Side-chain replacements in an antibody Fv directed at a DUF7684 protein

The target was a DUF7684 domain-containing protein from Undibacterium.

Target sequence: MTNEPIYLHLKPGADPSDISACSPYVAIVMIEDDVTPEWRATISRWLVDTGCLYMIAWGKECALWDDVVDWCQLEKYDFGDYPEDSFLPTCWFEDYTLEEVFEFAKVHVAHPTVELRHTVLLHISACRNDDAILRAYADA

Starting Fv, numbered sequentially along each chain: VH: QVQLVQSGAEVKKPGASVKVSCKASGYTLTIKYMHWVRQAPGQRLEWMGWIFTSYGAAKYSQKFQGRVTITRDTSASTAYMELSSLRSEDTAVYYCAGNRKGFPSSRNLAYWGQGTLVTVSS VL: DIQMTQSPSTLSASVGDRVTITCRASQSVYNFLAWYQQKPGKAPKLLIYDASFLQSGVPSRFSGSGSGTEFTLTISSLQPDDFATYYCQQYYNLEYTFGQGTKVEIK

In silico complex, binder last:
Amino acid sequence: MTNEPIYLHLKPGADPSDISACSPYVAIVMIEDDVTPEWRATISRWLVDTGCLYMIAWGKECALWDDVVDWCQLEKYDFGDYPEDSFLPTCWFEDYTLEEVFEFAKVHVAHPTVELRHTVLLHISACRNDDAILRAYADA
Amino acid sequence: QVQLVQSGAEVKKPGASVKVSCKASGYTLTIKYMHWVRQAPGQRLEWMGWIFTSYGAAKYSQKFQGRVTITRDTSASTAYMELSSLRSEDTAVYYCAGNRKGFPSSRNLAYWGQGTLVTVSS
Amino acid sequence: DIQMTQSPSTLSASVGDRVTITCRASQSVYNFLAWYQQKPGKAPKLLIYDASFLQSGVPSRFSGSGSGTEFTLTISSLQPDDFATYYCQQYYNLEYTFGQGTKVEIK
């Protein structure tokens, strides 16, 4: 597998595909359109279940995305101790540029027990924007 | 920035209960976990538990399990810690503490309340 | 639970001294370790997080190092404001624990 990021477009309300082959991965979740709370919960569960081991949220209601992903992790383990290899840090950025978020991801993201092999750029929007987002990530 | 403001000092008799409040000014959604930590005179800091503020679920230190209850009221931006069956050894300063979620880290205790002295005496 | 042990319990130092405080964990906490400063009558103040990162607003004379089970807080040139008690704390698992503290006193 390459170390290049994986761009993934997801329209609000769409069913996500199985990306378990990307496990273990960093997710940078870019929310550019409104979503329902129920769909946010569905996608947050999907991130946990497909092997996300670091999640960064940016964009609309990113703090809620952070809360829901963290809640899904707690719920999965019934508020008990996580297996060491399953610890899932989450954070969110408000009032930062996407380039600043990408800079953070390249420098600070690490997992204490697992080498994170893939970065998934999850773009939640009505329309794709892969060229601009991949360029912004490369230039960061 | 986030400020954590706690209720005032309390004097209690053995066997009573105490409930300490901690009000977060600013944005309640920015404190994911609210922790309670106490410090008896001349002693180390002692973690009591946390509450996940958005969902209201709490986890307690085994030492305090069965005596401590941590709750919150999202409409008032306030967390509470209640300690029951008080003993003289529960005399301590009780702190709420947490972190503003986001960049760069959210699991350490960056914000602390001013502390609430609870005195348990006959 | 994970026991945190600091040494020394007390140290005497003069302004300008280099001060080193150690913290040992009973099992690996990886880099999930924080250092706090506490002055009498005050709440603790976060100095270092994730073992080695300086909290915003903390002077650069403070530094942290280590991982796993052994950690060090260093004050490169002690200032009058630095006479306080210092605590390490692990947040690797969901049941946080603190070290017993190290009091830094005027020599």

All structures, and the effect of each replacement, were inferred from computational predictions rather than measured.

Variant 1. Light-chain F32Y, in CDR-L1, was predicted to give a far worse binder than the starting design, which served as the initial baseline. The phenylalanine had rested against target F87 and P112, whereas with tyrosine the Fv could not be placed reliably on the target. The added hydroxyl may have been too polar or too bulky for this nonpolar patch, although there was no dependable structure to confirm this. Phenylalanine was retained.

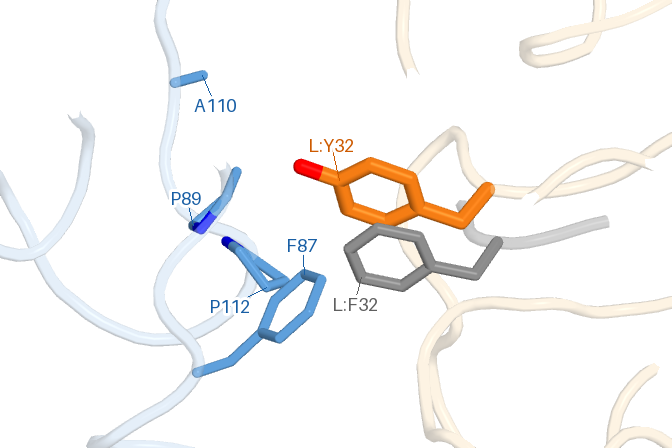
Light-chain F32Y near target F87, P89, A110 and P112, with the old side chain in gray, the new one in orange and target residues in blue. In every panel, a dashed line is a polar contact in that particular model; the discussion ignores those that don't recur across predictions.

Variant 2. Heavy-chain Y55N, in CDR-H2, fell far short of the baseline in predicted binding. The tyrosine had lain against W71 on a target helix, and the asparagine variant yielded no trustworthy binding arrangement. A short, polar amide probably could not substitute for the broad face that an aromatic ring offers to tryptophan. The baseline was unchanged.

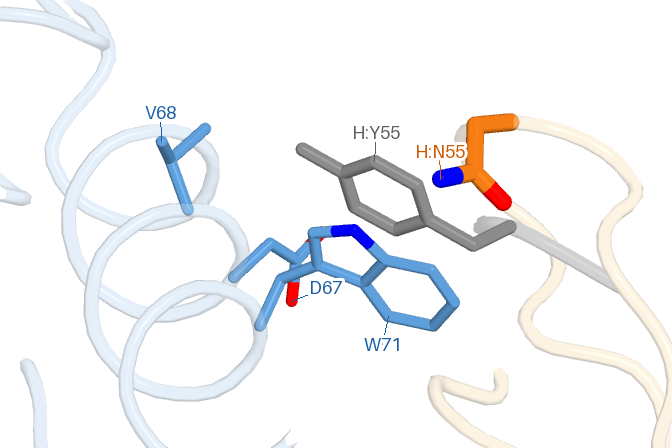
Heavy-chain Y55N beside target D67, V68 and W71.

Variant 3. In the presence of light-chain Y92F, in CDR-L3, modelled binding appeared enhanced. Both rings packed against target E84, so the contacts did not explain the gain. One possibility was that the tyrosine hydroxyl had been partly shielded from water without earning a hydrogen bond to the target in return. This variant became the baseline.

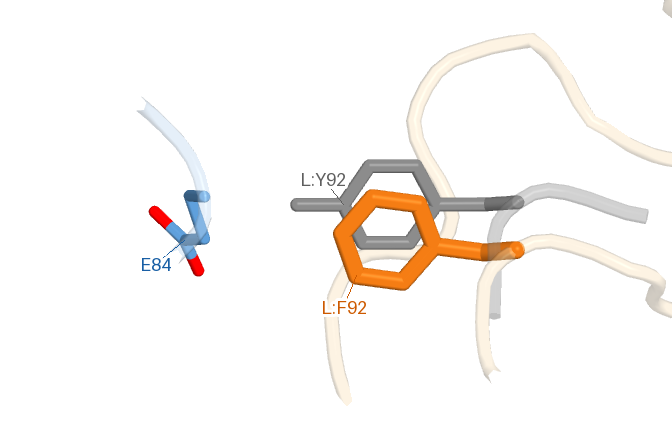
Light-chain Y92F next to target E84.

Variant 4. As a result of light-chain N93R, also in CDR-L3, predicted affinity was gained. The asparagine had only grazed target D81, whereas arginine lay against that residue and formed a hydrogen bond to the backbone of target Y82. Its longer reach and positive charge plausibly suited this acidic loop. The replacement was carried forward together with light-chain Y92F.

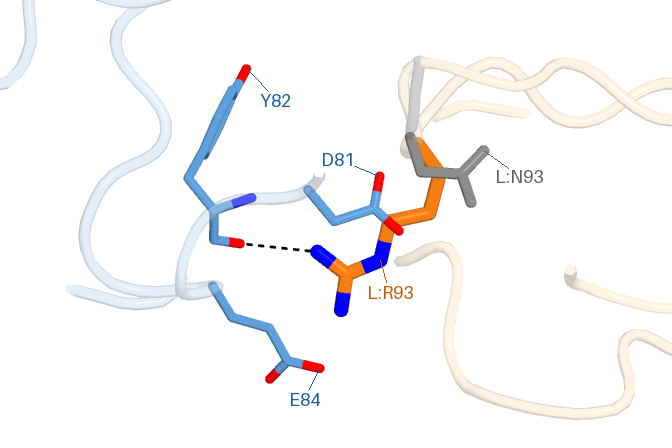
Light-chain N93R with target D81, Y82 and E84.

Variant 5. Once the Fv acquired heavy-chain A57G, in CDR-H2, the complex was expected to be more stable. The alanine had packed against target W71, while glycine made only marginal contact with target W71 and F79. However, heavy-chain W50 now settled against target F79. Removing the methyl group may have let these two aromatic side chains meet, trading a small contact for a more useful one. The replacement joined the baseline.

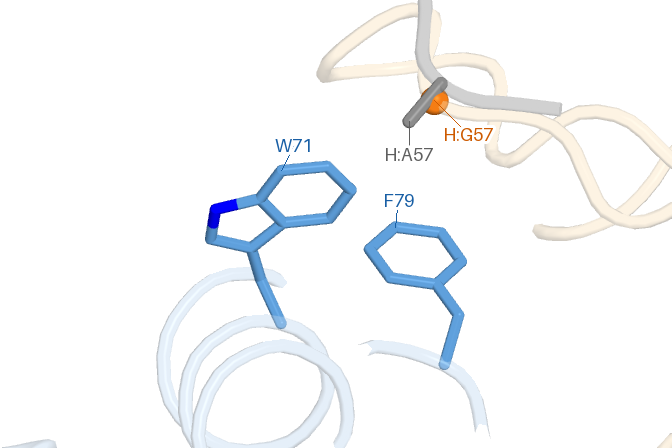
Heavy-chain A57G near target W71 and F79.

Variant 6. Heavy-chain K101S, in CDR-H3, was computed to be roughly neutral for binding. The lysine had formed a salt bridge with target D67 and leaned on target W92, whereas serine merely brushed W92. Light-chain R93 also lost its packing against target D81. That these losses made so little difference suggested that the lysine contributed little overall, perhaps because the cost of immobilizing and desolvating it offset its contacts. The baseline kept lysine.

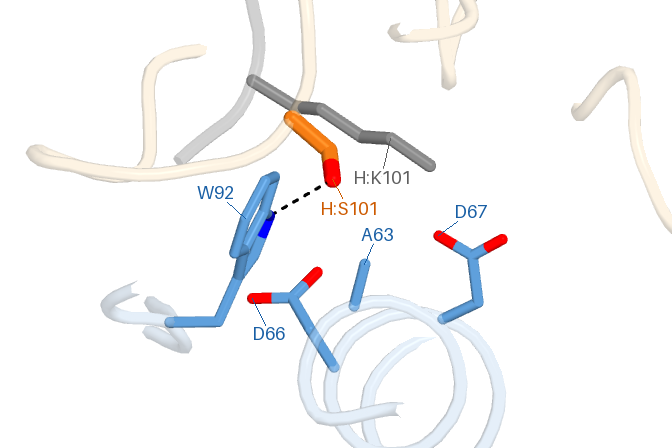
Heavy-chain K101S with target A63, D66, D67 and W92.

Variant 7. Light-chain R93N, which restored the starting residue, was predicted to give a worse binder. In the baseline the arginine packed against target D81, which the shorter asparagine scarcely reached. This agreed with variant 4 and indicated that the preference for arginine persisted with heavy-chain G57 in place. Arginine was kept.

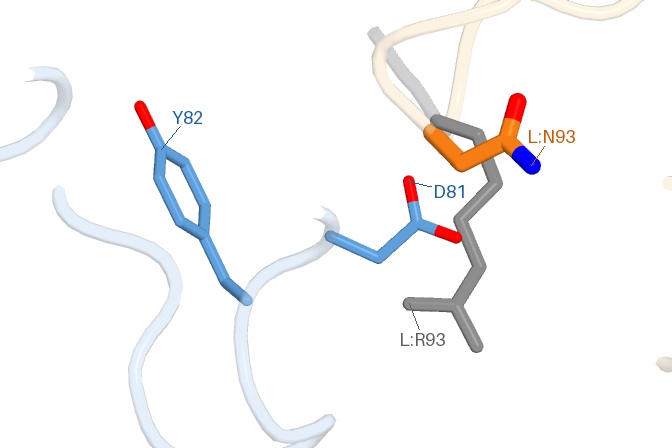
Light-chain R93N beside target D81 and Y82.

Variant 8. Heavy-chain G57V underperformed the baseline in the predictions. Valine made the direct contact with target W71 that glycine largely lacked, but heavy-chain W50 no longer rested on target F79. Alanine and valine had thus both touched W71 and both fared worse than glycine, supporting the inference that a side chain here obstructed better packing nearby. Glycine remained in the baseline.

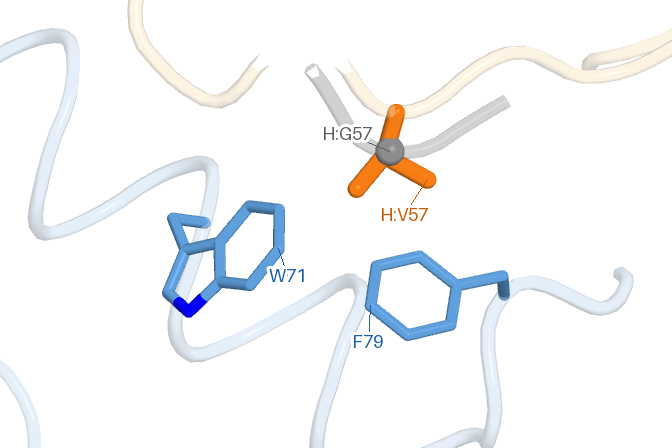
Heavy-chain G57V near target W71 and F79.

Variant 9. With heavy-chain Y55W present, modelled binding appeared greatly diminished. Tryptophan preserved the tyrosine's contact with target W71 and added one with target V68, while light-chain R93 gained a salt bridge to target E84. These additional contacts did not account for the decline. Taken with variant 2, the result suggested that the site was closely matched to the size and shape of tyrosine, and that aromatic character alone was insufficient. The replacement was discarded.

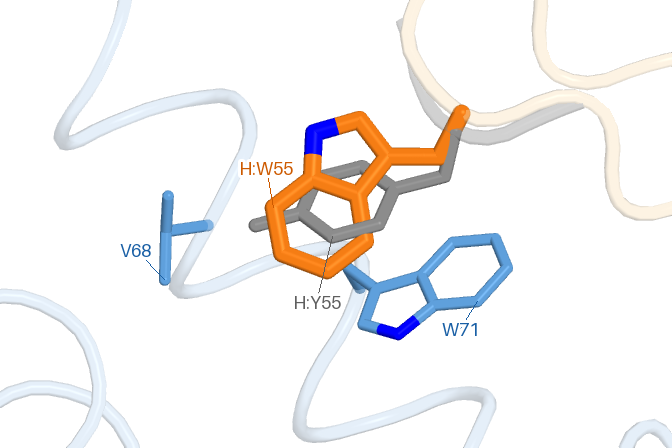
Heavy-chain Y55W alongside target V68 and W71.

Variant 10. As a result of light-chain L94V, in CDR-L3, predicted affinity was lost. The leucine had nestled against target L74, F79 and G80. Valine instead touched target G80 and D81, and its backbone formed a hydrogen bond to D81; elsewhere, heavy-chain K59 gained packing against target F79. The shorter, beta-branched side chain apparently could not reach the hydrophobic pair of L74 and F79, and the new contacts did not seem to compensate. Leucine was retained.

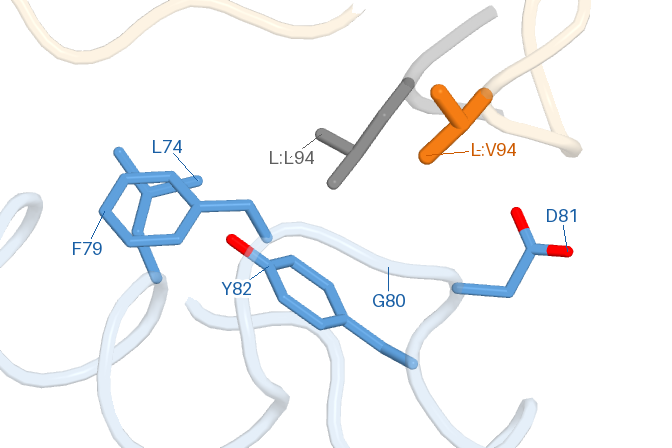
Light-chain L94V with target L74, F79, G80, D81 and Y82.

Variant 11. When the Fv carried light-chain Y30D, in CDR-L1, the complex was expected to be far less stable. The tyrosine had hydrogen-bonded to target E84 and packed against target E84, P112 and T113. Aspartate kept only the P112 contact, and light-chain R93 ceased to pack against target D81. Besides removing the ring, the replacement put a negative charge near an acidic loop, where it was probably repelled. The baseline stood.

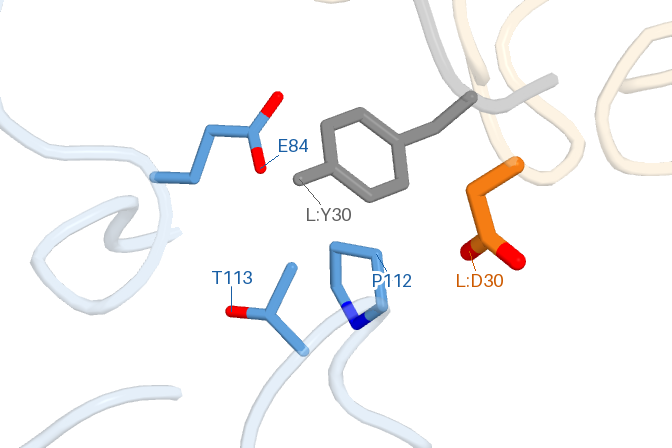
Light-chain Y30D near target E84, P112 and T113.

Variant 12. Heavy-chain F103A, in CDR-H3, was a loss for computed binding. The phenylalanine had formed an aromatic cluster with target F93 and F104, whereas alanine made no consistent contact with the target. A methyl group was presumably too small to cover this hydrophobic surface. A salt bridge appeared between light-chain R93 and target E84 but, as in variant 9, did not rescue the design. Phenylalanine was kept.

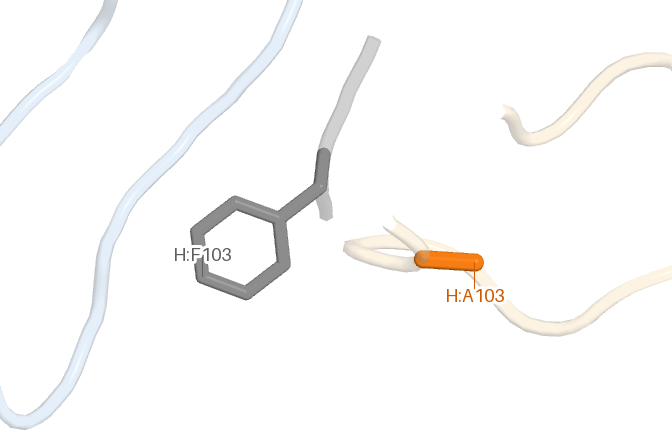
Heavy-chain F103A, with the previous binder superimposed on the new pose and no target residue near enough to be drawn.

Variant 13. Heavy-chain K32R, in CDR-H1, was predicted to make the Fv a worse binder. The lysine had formed salt bridges with target D66 and D70, packed against D70 and hydrogen-bonded to target T90. Arginine kept both salt bridges and added another with target D67, but its packing shifted to D66 and D67 and the T90 bond was lost. Because the charge was unchanged, geometry was the likely cause: the compact amino group of lysine may have fitted this site better than the flat guanidinium group. The replacement was not adopted.

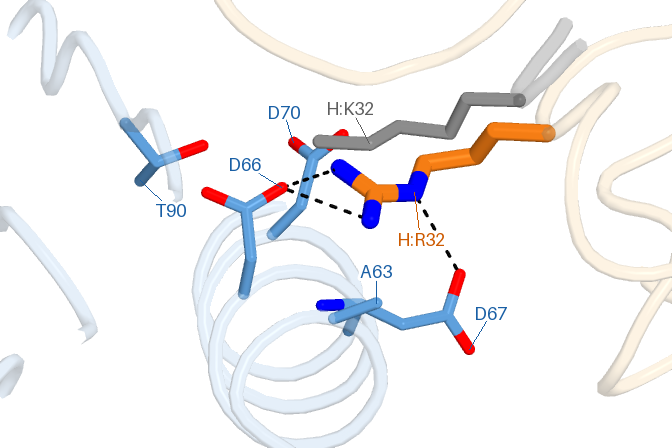
Heavy-chain K32R with target A63, D66, D67, D70 and T90.

Variant 14. Light-chain L94M trailed the baseline in predicted binding. Where leucine had packed against target L74, F79 and G80, methionine only skimmed target L74 and Y82. Together with variant 10, this suggested that hydrophobicity alone was not enough, and that the length and branching of leucine matched the surface. The baseline was unchanged.

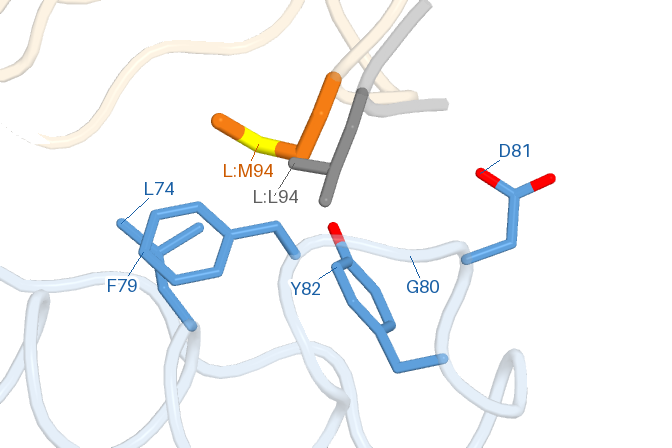
Light-chain L94M beside target L74, F79, G80, D81 and Y82.

The best design overall was variant 5, which combined light-chain Y92F and N93R with heavy-chain A57G. It was predicted to bind far better than the starting Fv, and its interface was modelled with confidence.

Final Fv: VH: QVQLVQSGAEVKKPGASVKVSCKASGYTLTIKYMHWVRQAPGQRLEWMGWIFTSYGGAKYSQKFQGRVTITRDTSASTAYMELSSLRSEDTAVYYCAGNRKGFPSSRNLAYWGQGTLVTVSS VL: DIQMTQSPSTLSASVGDRVTITCRASQSVYNFLAWYQQKPGKAPKLLIYDASFLQSGVPSRFSGSGSGTEFTLTISSLQPDDFATYYCQQYFRLEYTFGQGTKVEIK

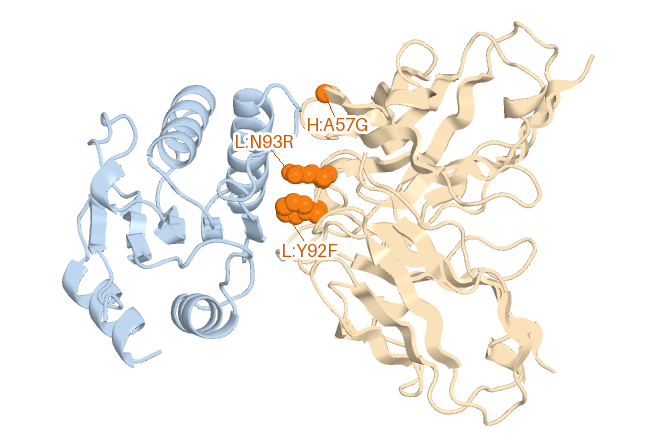
The final complex, with the target in pale blue, the Fv in pale orange and the side chains that differ from the start as orange spheres.

Overall, the predictions favored a binder that met the target's nonpolar patches with closely fitting side chains and its acidic residues with positive charges or hydrogen-bond donors. The packing appeared to rest on heavy-chain Y55 against target W71, heavy-chain F103 against target F93 and F104, light-chain F32 against target F87 and P112, and light-chain L94 against target L74 and F79. Near the acidic residues, the preferred side chains were lysine at heavy-chain 32 and tyrosine, phenylalanine and arginine at light-chain 30, 92 and 93, respectively. Glycine was favored at heavy-chain 57, apparently because it let heavy-chain W50 reach target F79. Heavy-chain 101 tolerated serine, while heavy-chain Y33, F52, S54 and K59 contacted the target but were not varied.

The predictions disfavored replacing the contacting aromatic rings with small side chains, adding a hydroxyl at light-chain 32, placing an acid at light-chain 30 and filling the space at heavy-chain 57. They also disfavored seemingly conservative replacements at heavy-chain 32, heavy-chain 55 and light-chain 94, where a precise fit appeared to matter more than additional contacts.